# Editing a nanobody against a VacJ-like protein

The target was a VacJ-like protein from Neisseriaceae, possibly a single domain of it.

Target sequence: MYFVDRTAVVLKPTARFLEWLKSTDENMPDLTIEQLRANCSVFLVPQFDEPEAVVSYFDERYRQIFEAELAGWDIDKDKWPQDMGLKAFWEFFDIEIHDIVLNMEEAELNITPVFDNMM

The site combined helical and loop residues from four stretches: L21 to L31, Q35 to S41, A68 to K79, and P113 to M118. The binder was a 124-residue nanobody, numbered here sequentially rather than by an antibody scheme.

Starting design: QVQLQESGGGLVQAGGSLRLSCATSTHLSDLNAMAWFRQAPGKEREFVAVLNLLIGKTDYANSVKNRFTISRDNAKNTVYLQMNSLKPEDTAVYYCAASNRPRFLFLESAYGNWGQGTQVTVSS

In silico complex, binder last:
């Protein structure tokens, strides 16, 4: 069991996100917020002394994160929200911060770029 | 586990059309997604199209958008790839894949079940 030098941040979609997702397809099933939150993205970020620094970390990188989350559901950029500003980002998502991350495995993580596979 | 069988590959002239089929051993309602990937010689396997069966959405790689259409027939537990306006650069082995993951369905790593592939050759 190994201590990880990262903070885990769960990015939780809101009702505003669900509203957007339903707008991308007229034939969308009656999806609930609970179903949407059943498998949230977890971001490994640097460890910070205060939770406000985690918010600032996301503020500085929000566009990339916003685009990754939207692409995870619909890669057609024509379907993405017209307003993708910082205020919109925080209307679409809440965060949940977990400072203790423990790795049970000896093997190194395998990693793959998210955006290189979109082409 | 889920068994996938592709069919419908072949030789076609540029500008032509072809329809690929992928039959599954299970009901489509038991899956979250069905997708097509392709691999040209000397290249990495790349995403082509996906049908998210959970929410009913389709997505396409930019290189095939508006030329290829993914669809399904629930009664036959089969997914199709209609390929129109084919180009020589569409020449590849086409693979069908199935996943129970809800998101990032353009990633190869999202898929645990693969067919053996069918060759599509587009001549100029």
């Amino acid at each position: 069991m190994y201590f990880v030098d990262r903070t885990a941040v769960v990015l939780k979609p809101t009702a505003r996100f669900l509203e957007w997702l339903k707008s991308t397809d007229e034939n969308m099933p009656d999806l609930t917020i609970e179903q949407l939150r059943a498998n949230c993205s977890v971001f490994l970020v640097p460890q910070f002394d205060e939770p406000e620094a985690v918010v600032s970390y996301f503020d500085e990188r929000y566009r990339q994160i916003f685009e990754a989350e939207l692409a995870g559901w619909d890669i057609d950029k024509d379907k993405w929200p017209q307003d993708m500003g910082l205020k919109a980002f925080w209307e679409f998502f809440d965060i949940e911060i977990h400072d203790i991350v423990l790795n049970m495995e000896e093997a190194e993580l395998n990693i793959t770029p998210v955006f290189d596979n979109m082409m | 586990q889920v068994q996938l069988q592709e069919s419908g590959g072949g030789l076609v002239q540029a500008g032509g059309s072809l329809r690929l089929s992928c039959a599954t051993s299970t009901h489509l309602s038991d899956l979250n997604a069905m997708a097509w990937f392709r691999q040209a010689p000397g290249k990495e396997r790349e995403f082509v199209a996906v049908l998210n069966l959970l929410i009913g959405k389709t997505d396409y790689a930019n290189s095939v958008k508006n030329r290829f259409t993914i669809s399904r027939d629930n009664a036959k537990n089969t997914v199709y790839l209609q390929m129109n306006s084919l180009k020589p650069e569409d020449t590849a082995v086409y693979y069908c894949a199935a996943s129970n993951r809800p998101r990032f369905l353009f990633l190869e790593s999202a898929y645990g079940n693969w067919g053996q592939g069918t060759q599509v050759t587009v001549s100029s």

All structures and binding changes described here were computational predictions, not observations. Each step was made on the best design so far and compared with it.

## I55E/L107F

With I55E/L107F, the nanobody was expected to be a much weaker binder. In CDR2, I55 had nestled among target M28, P29, L31 and W73, while L107 of CDR3 had touched target N117. A charge in that greasy patch could be costly, but no reliable complex emerged and neither edit could be singled out.

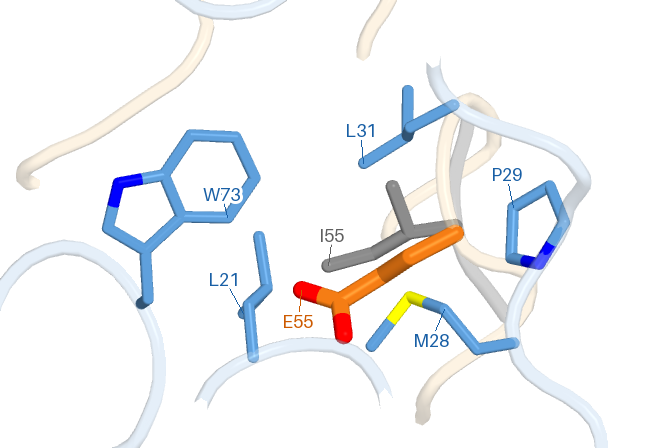
I55E beside target M28, P29, L31 and W73, with the old side chain gray, the new one orange and target residues blue. In every panel, a dashed line is a polar contact in that particular model; only those that persist from model to model count as bonds in the text.

## D59A/F104S

The calculation strongly disfavored D59A/F104S. D59 of CDR2 had hydrogen-bonded to the backbone of target I75, and the CDR3 ring of F104 had covered target A68, G72 and V114. Smaller side chains would plausibly sacrifice both interactions, though the model could not place this variant with confidence.

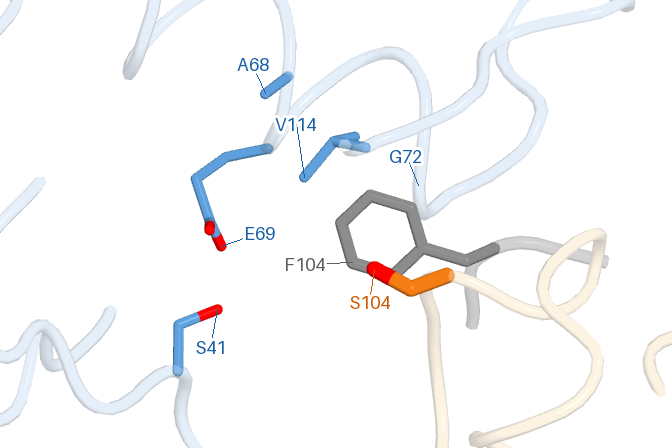
F104S with target A68, G72 and V114.

## R103W

R103W was predicted to be harmful. This CDR3 arginine had formed a salt bridge with target E69 and hydrogen bonds to S41 and the N39 backbone. Tryptophan lay against target N39 to S41, G72 and W73 but made none of those bonds, suggesting that bulk could not replace them.

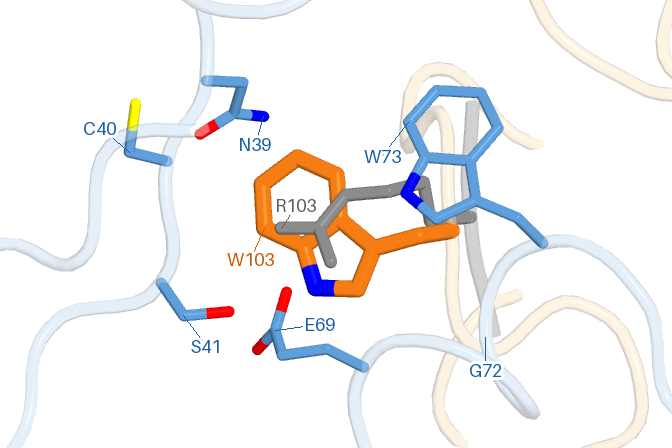
R103W with target N39, S41, E69 and W73.

## F104Y

F104Y was predicted to be harmless, and was not kept. Tyrosine preserved the ring contacts and the backbone hydrogen bond with target G72, adding bonds to E69 and the A68 backbone. These perhaps only repaid the cost of stripping water from the hydroxyl.

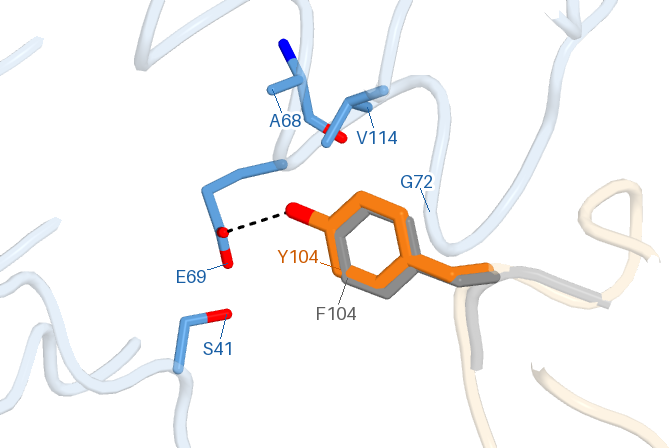
F104Y with target A68, E69, G72 and V114.

## K57R/R103F

By the model, K57R/R103F was far less likely to bind. K57 of CDR2 had bonded to target T24 and paired with D74, and phenylalanine at 103 could not pair with target E69. The loss of that charge was a plausible cause, but there was no dependable structure and K57R remained confounded with it.

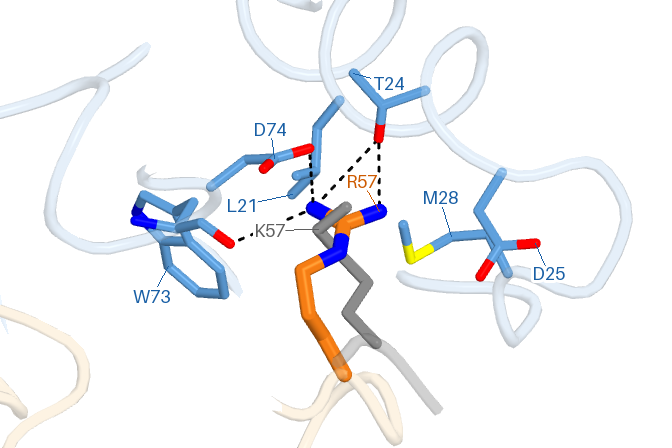
K57R with target T24, M28 and D74.

## R103K/F104Y

R103K/F104Y was expected to make a stronger binder and became the best design so far. Lysine retained the links to target S41 and E69 and rested against G72 and W73, while tyrosine again bonded to A68 and E69. Since F104Y alone had been neutral, the lysine, or its pairing with tyrosine, probably supplied the gain.

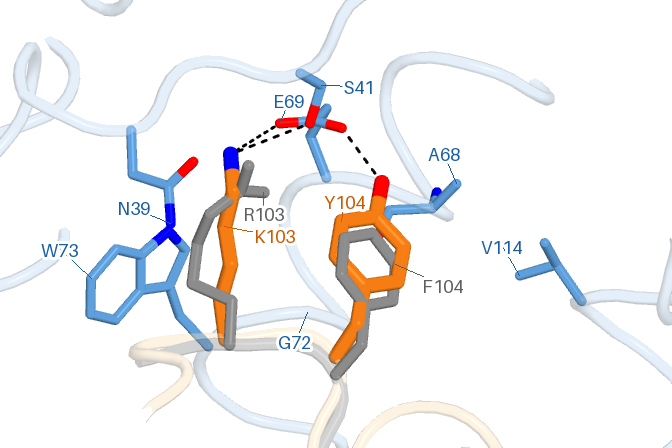
R103K/F104Y with target S41, A68, E69, G72 and W73.

## N32D

The calculation favored N32D, and it was carried forward. Neither side chain at this CDR1 position touched the target consistently, so the contacts did not explain the improvement.

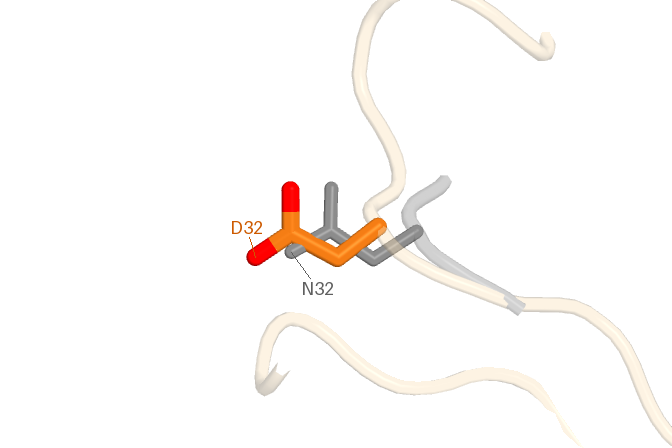
N32D, with no target residue close enough to be drawn.

## D59N/Y104F

D59N/Y104F was predicted to be helpful and was adopted. D59 had sat near another negative charge, target D74. Asparagine hydrogen-bonded to that residue and kept the bond to the I75 backbone. Restoring F104 removed the hydroxyl's bonds, which had brought no gain earlier, so relief of charge repulsion was the likelier, though unisolated, explanation.

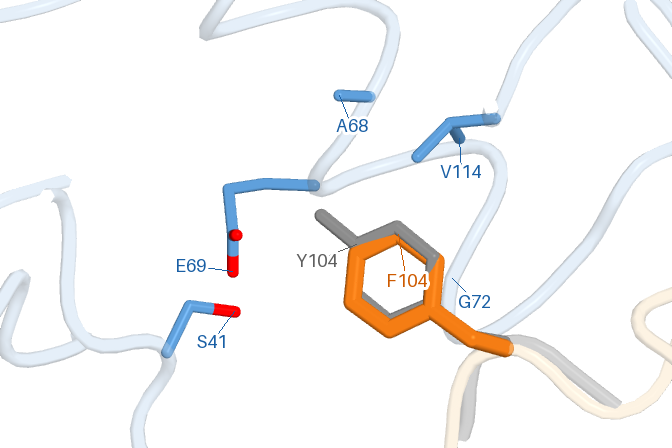
Y104F with target A68, E69, G72 and V114.

## K103H

K103H left the nanobody much less likely to bind, by the model. Histidine bonded to target W73 and the E69 backbone, but lost the E69 salt bridge and the bonds lysine now made to S41 and N39. Short and mostly uncharged, it seemed a poor substitute for a long, flexible cation.

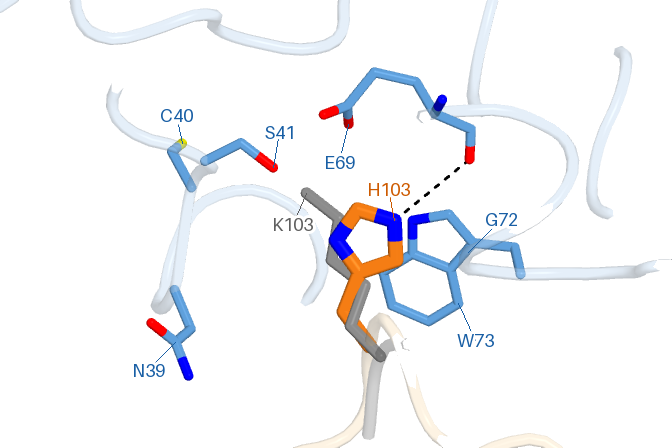
K103H with target N39, S41, E69 and W73.

## P102L/K103R

P102L/K103R was predicted to be very harmful. Arginine kept lysine's polar bonds, but leucine at 102 touched only target W73, whereas proline had also reached N39. Nearby, F104 lost target A68 and F106 lost N117. Proline may have braced CDR3, although the return to arginine could also have contributed.

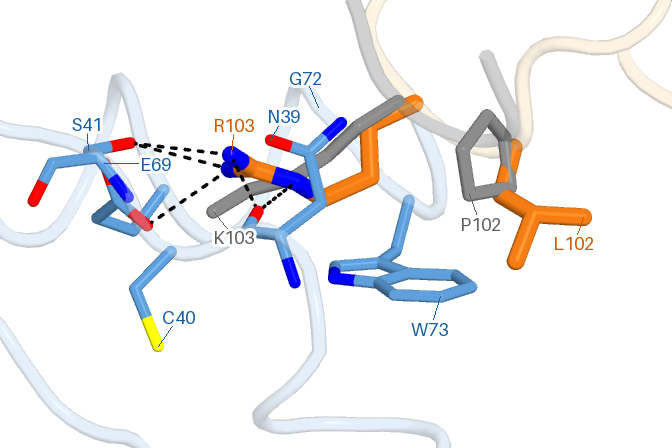
P102L/K103R with target N39, S41, E69 and W73.

## N52M

The N52M variant was expected to be a weaker binder. In CDR2, methionine pressed against target W73, which asparagine had only grazed. Some contacts appeared elsewhere, but N59, P102 and F106 lost contact with target I75, W73 and N117, respectively, as though the longer side chain had displaced its neighbours.

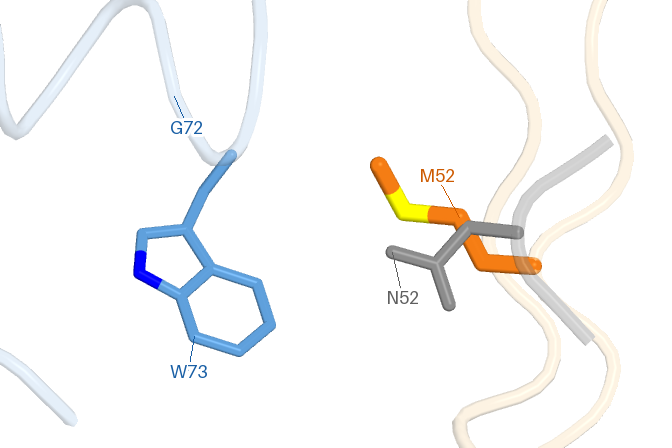
N52M with target G72 and W73.

## F104L/F106Y

F104L/F106Y was disfavored by the calculation. Leucine held on to target G72 but no longer reached A68 or V114. At 106 in CDR3, tyrosine kept phenylalanine's contacts with target A71, I75, N117 and M118 and added a bond to the V114 backbone. That pointed to the missing ring at 104, without proving it.

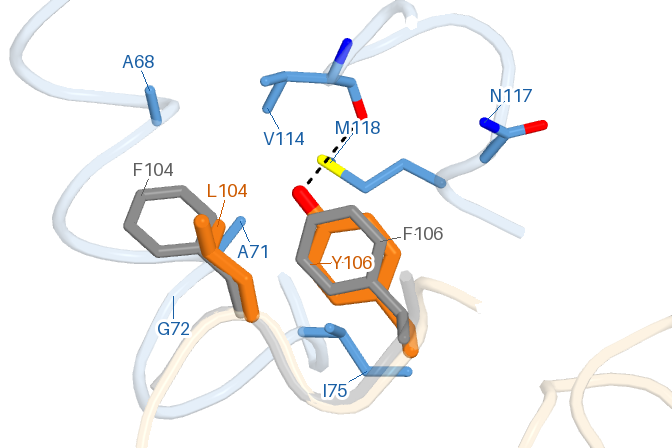
F104L/F106Y with target A68, G72, I75, V114 and M118.

## I55Y/G56L

For I55Y/G56L, the model expected a far weaker binder. Tyrosine added target M28 to isoleucine's contacts with L31 and W73, while leucine, like glycine, only skirted D25 and P29. F106 lost target N117. These modest changes did not account for the drop, although the combined bulk may have strained CDR2.

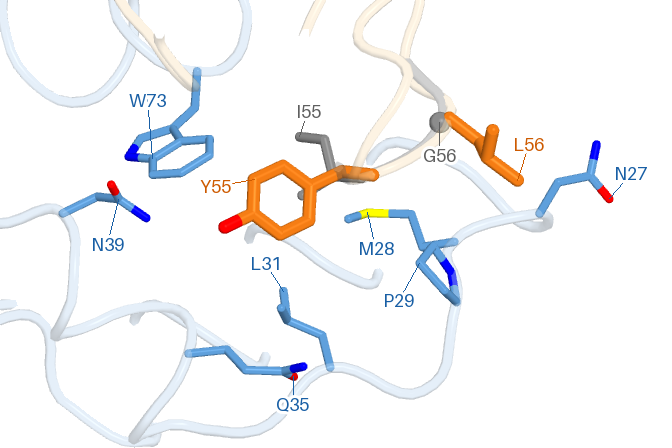
I55Y/G56L with target M28, P29, L31 and W73.

## L107F

On its own, L107F was strongly disfavored by the calculation. The ring left target N117 for F115 and M118, F106 shifted toward target W73 and D74, and N59 lost its hold on I75. The larger residue apparently reseated the binder, and it might also have sufficed to spoil the first step.

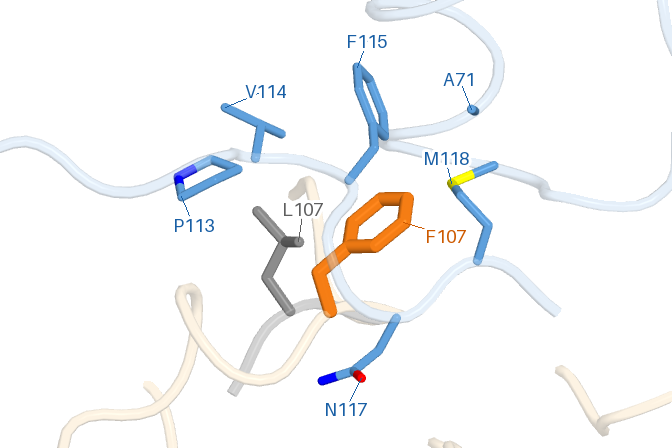
L107F with target F115, N117 and M118.

## G56D

G56D was predicted to be neutral and was not retained. Aspartate reached target P29, while K57 lost contact with target M28. The binder evidently had room for a small side chain here, even a charged one.

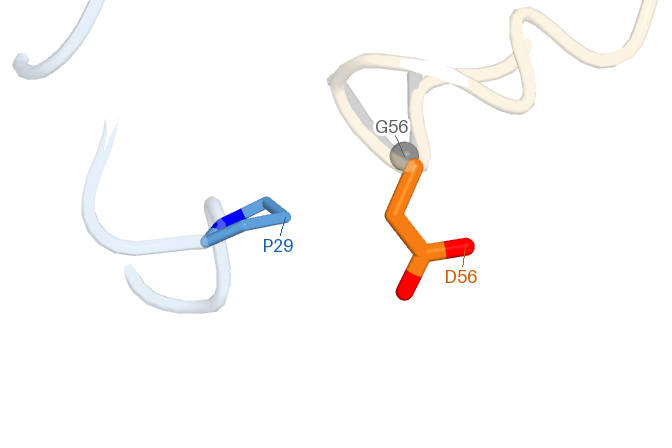
G56D with target P29.

## G56N

By the model, G56N was about as likely to bind, so glycine stayed. Asparagine also leaned on target P29, and the matching outcome suggested that charge mattered little at this edge of the interface.

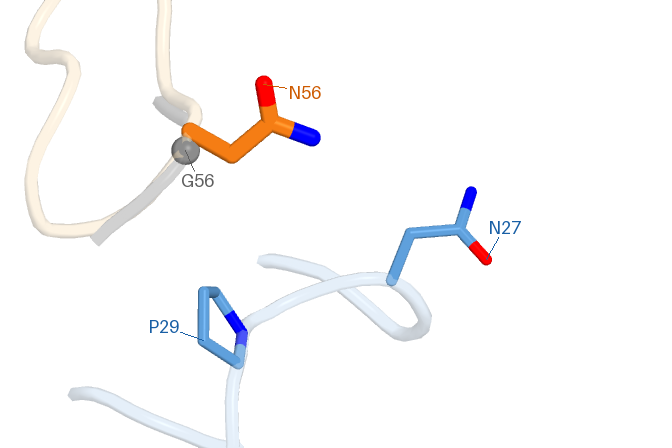
G56N with target N27 and P29.

## I55V

I55V was predicted to be harmless but was not adopted. Valine kept target L31 and W73 and also touched M28, so a slightly smaller branched hydrocarbon seemed to serve this patch equally well.

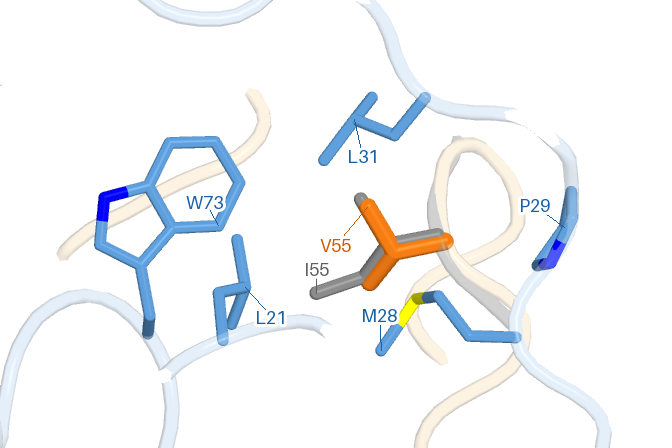
I55V with target M28, L31 and W73.

## G56N/F106W

The calculation neither favored nor disfavored G56N/F106W, and it was set aside. Asparagine again met target P29. Tryptophan traded target N117 for G72 and V114, bonding to the latter's backbone, while L107 also lost N117. With G56N neutral alone, the larger ring appeared to be tolerated.

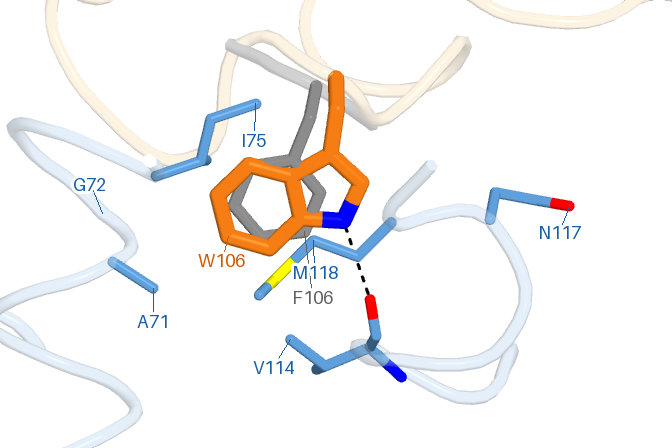
F106W with target A71, G72, I75, V114 and M118.

## What the target asked of a binder

The best design overall carried N32D/D59N/R103K, with F104 back as it began. It had a confidently modelled interface and was expected to be a much stronger binder than the start.

Final design: QVQLQESGGGLVQAGGSLRLSCATSTHLSDLDAMAWFRQAPGKEREFVAVLNLLIGKTNYANSVKNRFTISRDNAKNTVYLQMNSLKPEDTAVYYCAASNRPKFLFLESAYGNWGQGTQVTVSS

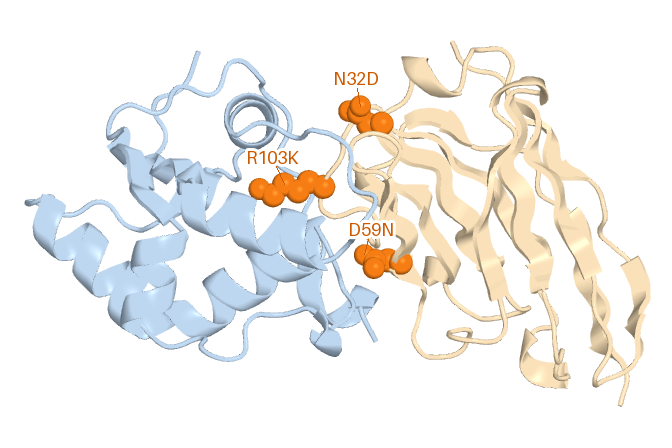
The final complex, with the target pale blue, the binder pale orange and side chains differing from the start shown as orange spheres.

In CDR3, the predictions favored a flexible cation at 103, preferably lysine, to reach target E69 and S41. They favored aromatic rings beside it: phenylalanine or tyrosine at 104 over target A68, G72 and V114, and phenylalanine or tryptophan at 106 against target I75 and M118. P102 and L107 were best left alone.

In CDR2, the preferred arrangement was isoleucine or valine at 55 against target L31 and W73, with K57 and a neutral N59 engaging target D74. Position 56 accepted glycine, aspartate or asparagine. Framework K65 paired with target D76, though it was never varied, and aspartate at binder position 32 was favored without a direct contact.

The calculations argued against rings at 103 and extra bulk at 52 or 107. Less certainly, because the edits came in pairs, they also argued against non-aromatic residues at 104, a charge at 55, and enlarging 55 and 56 together.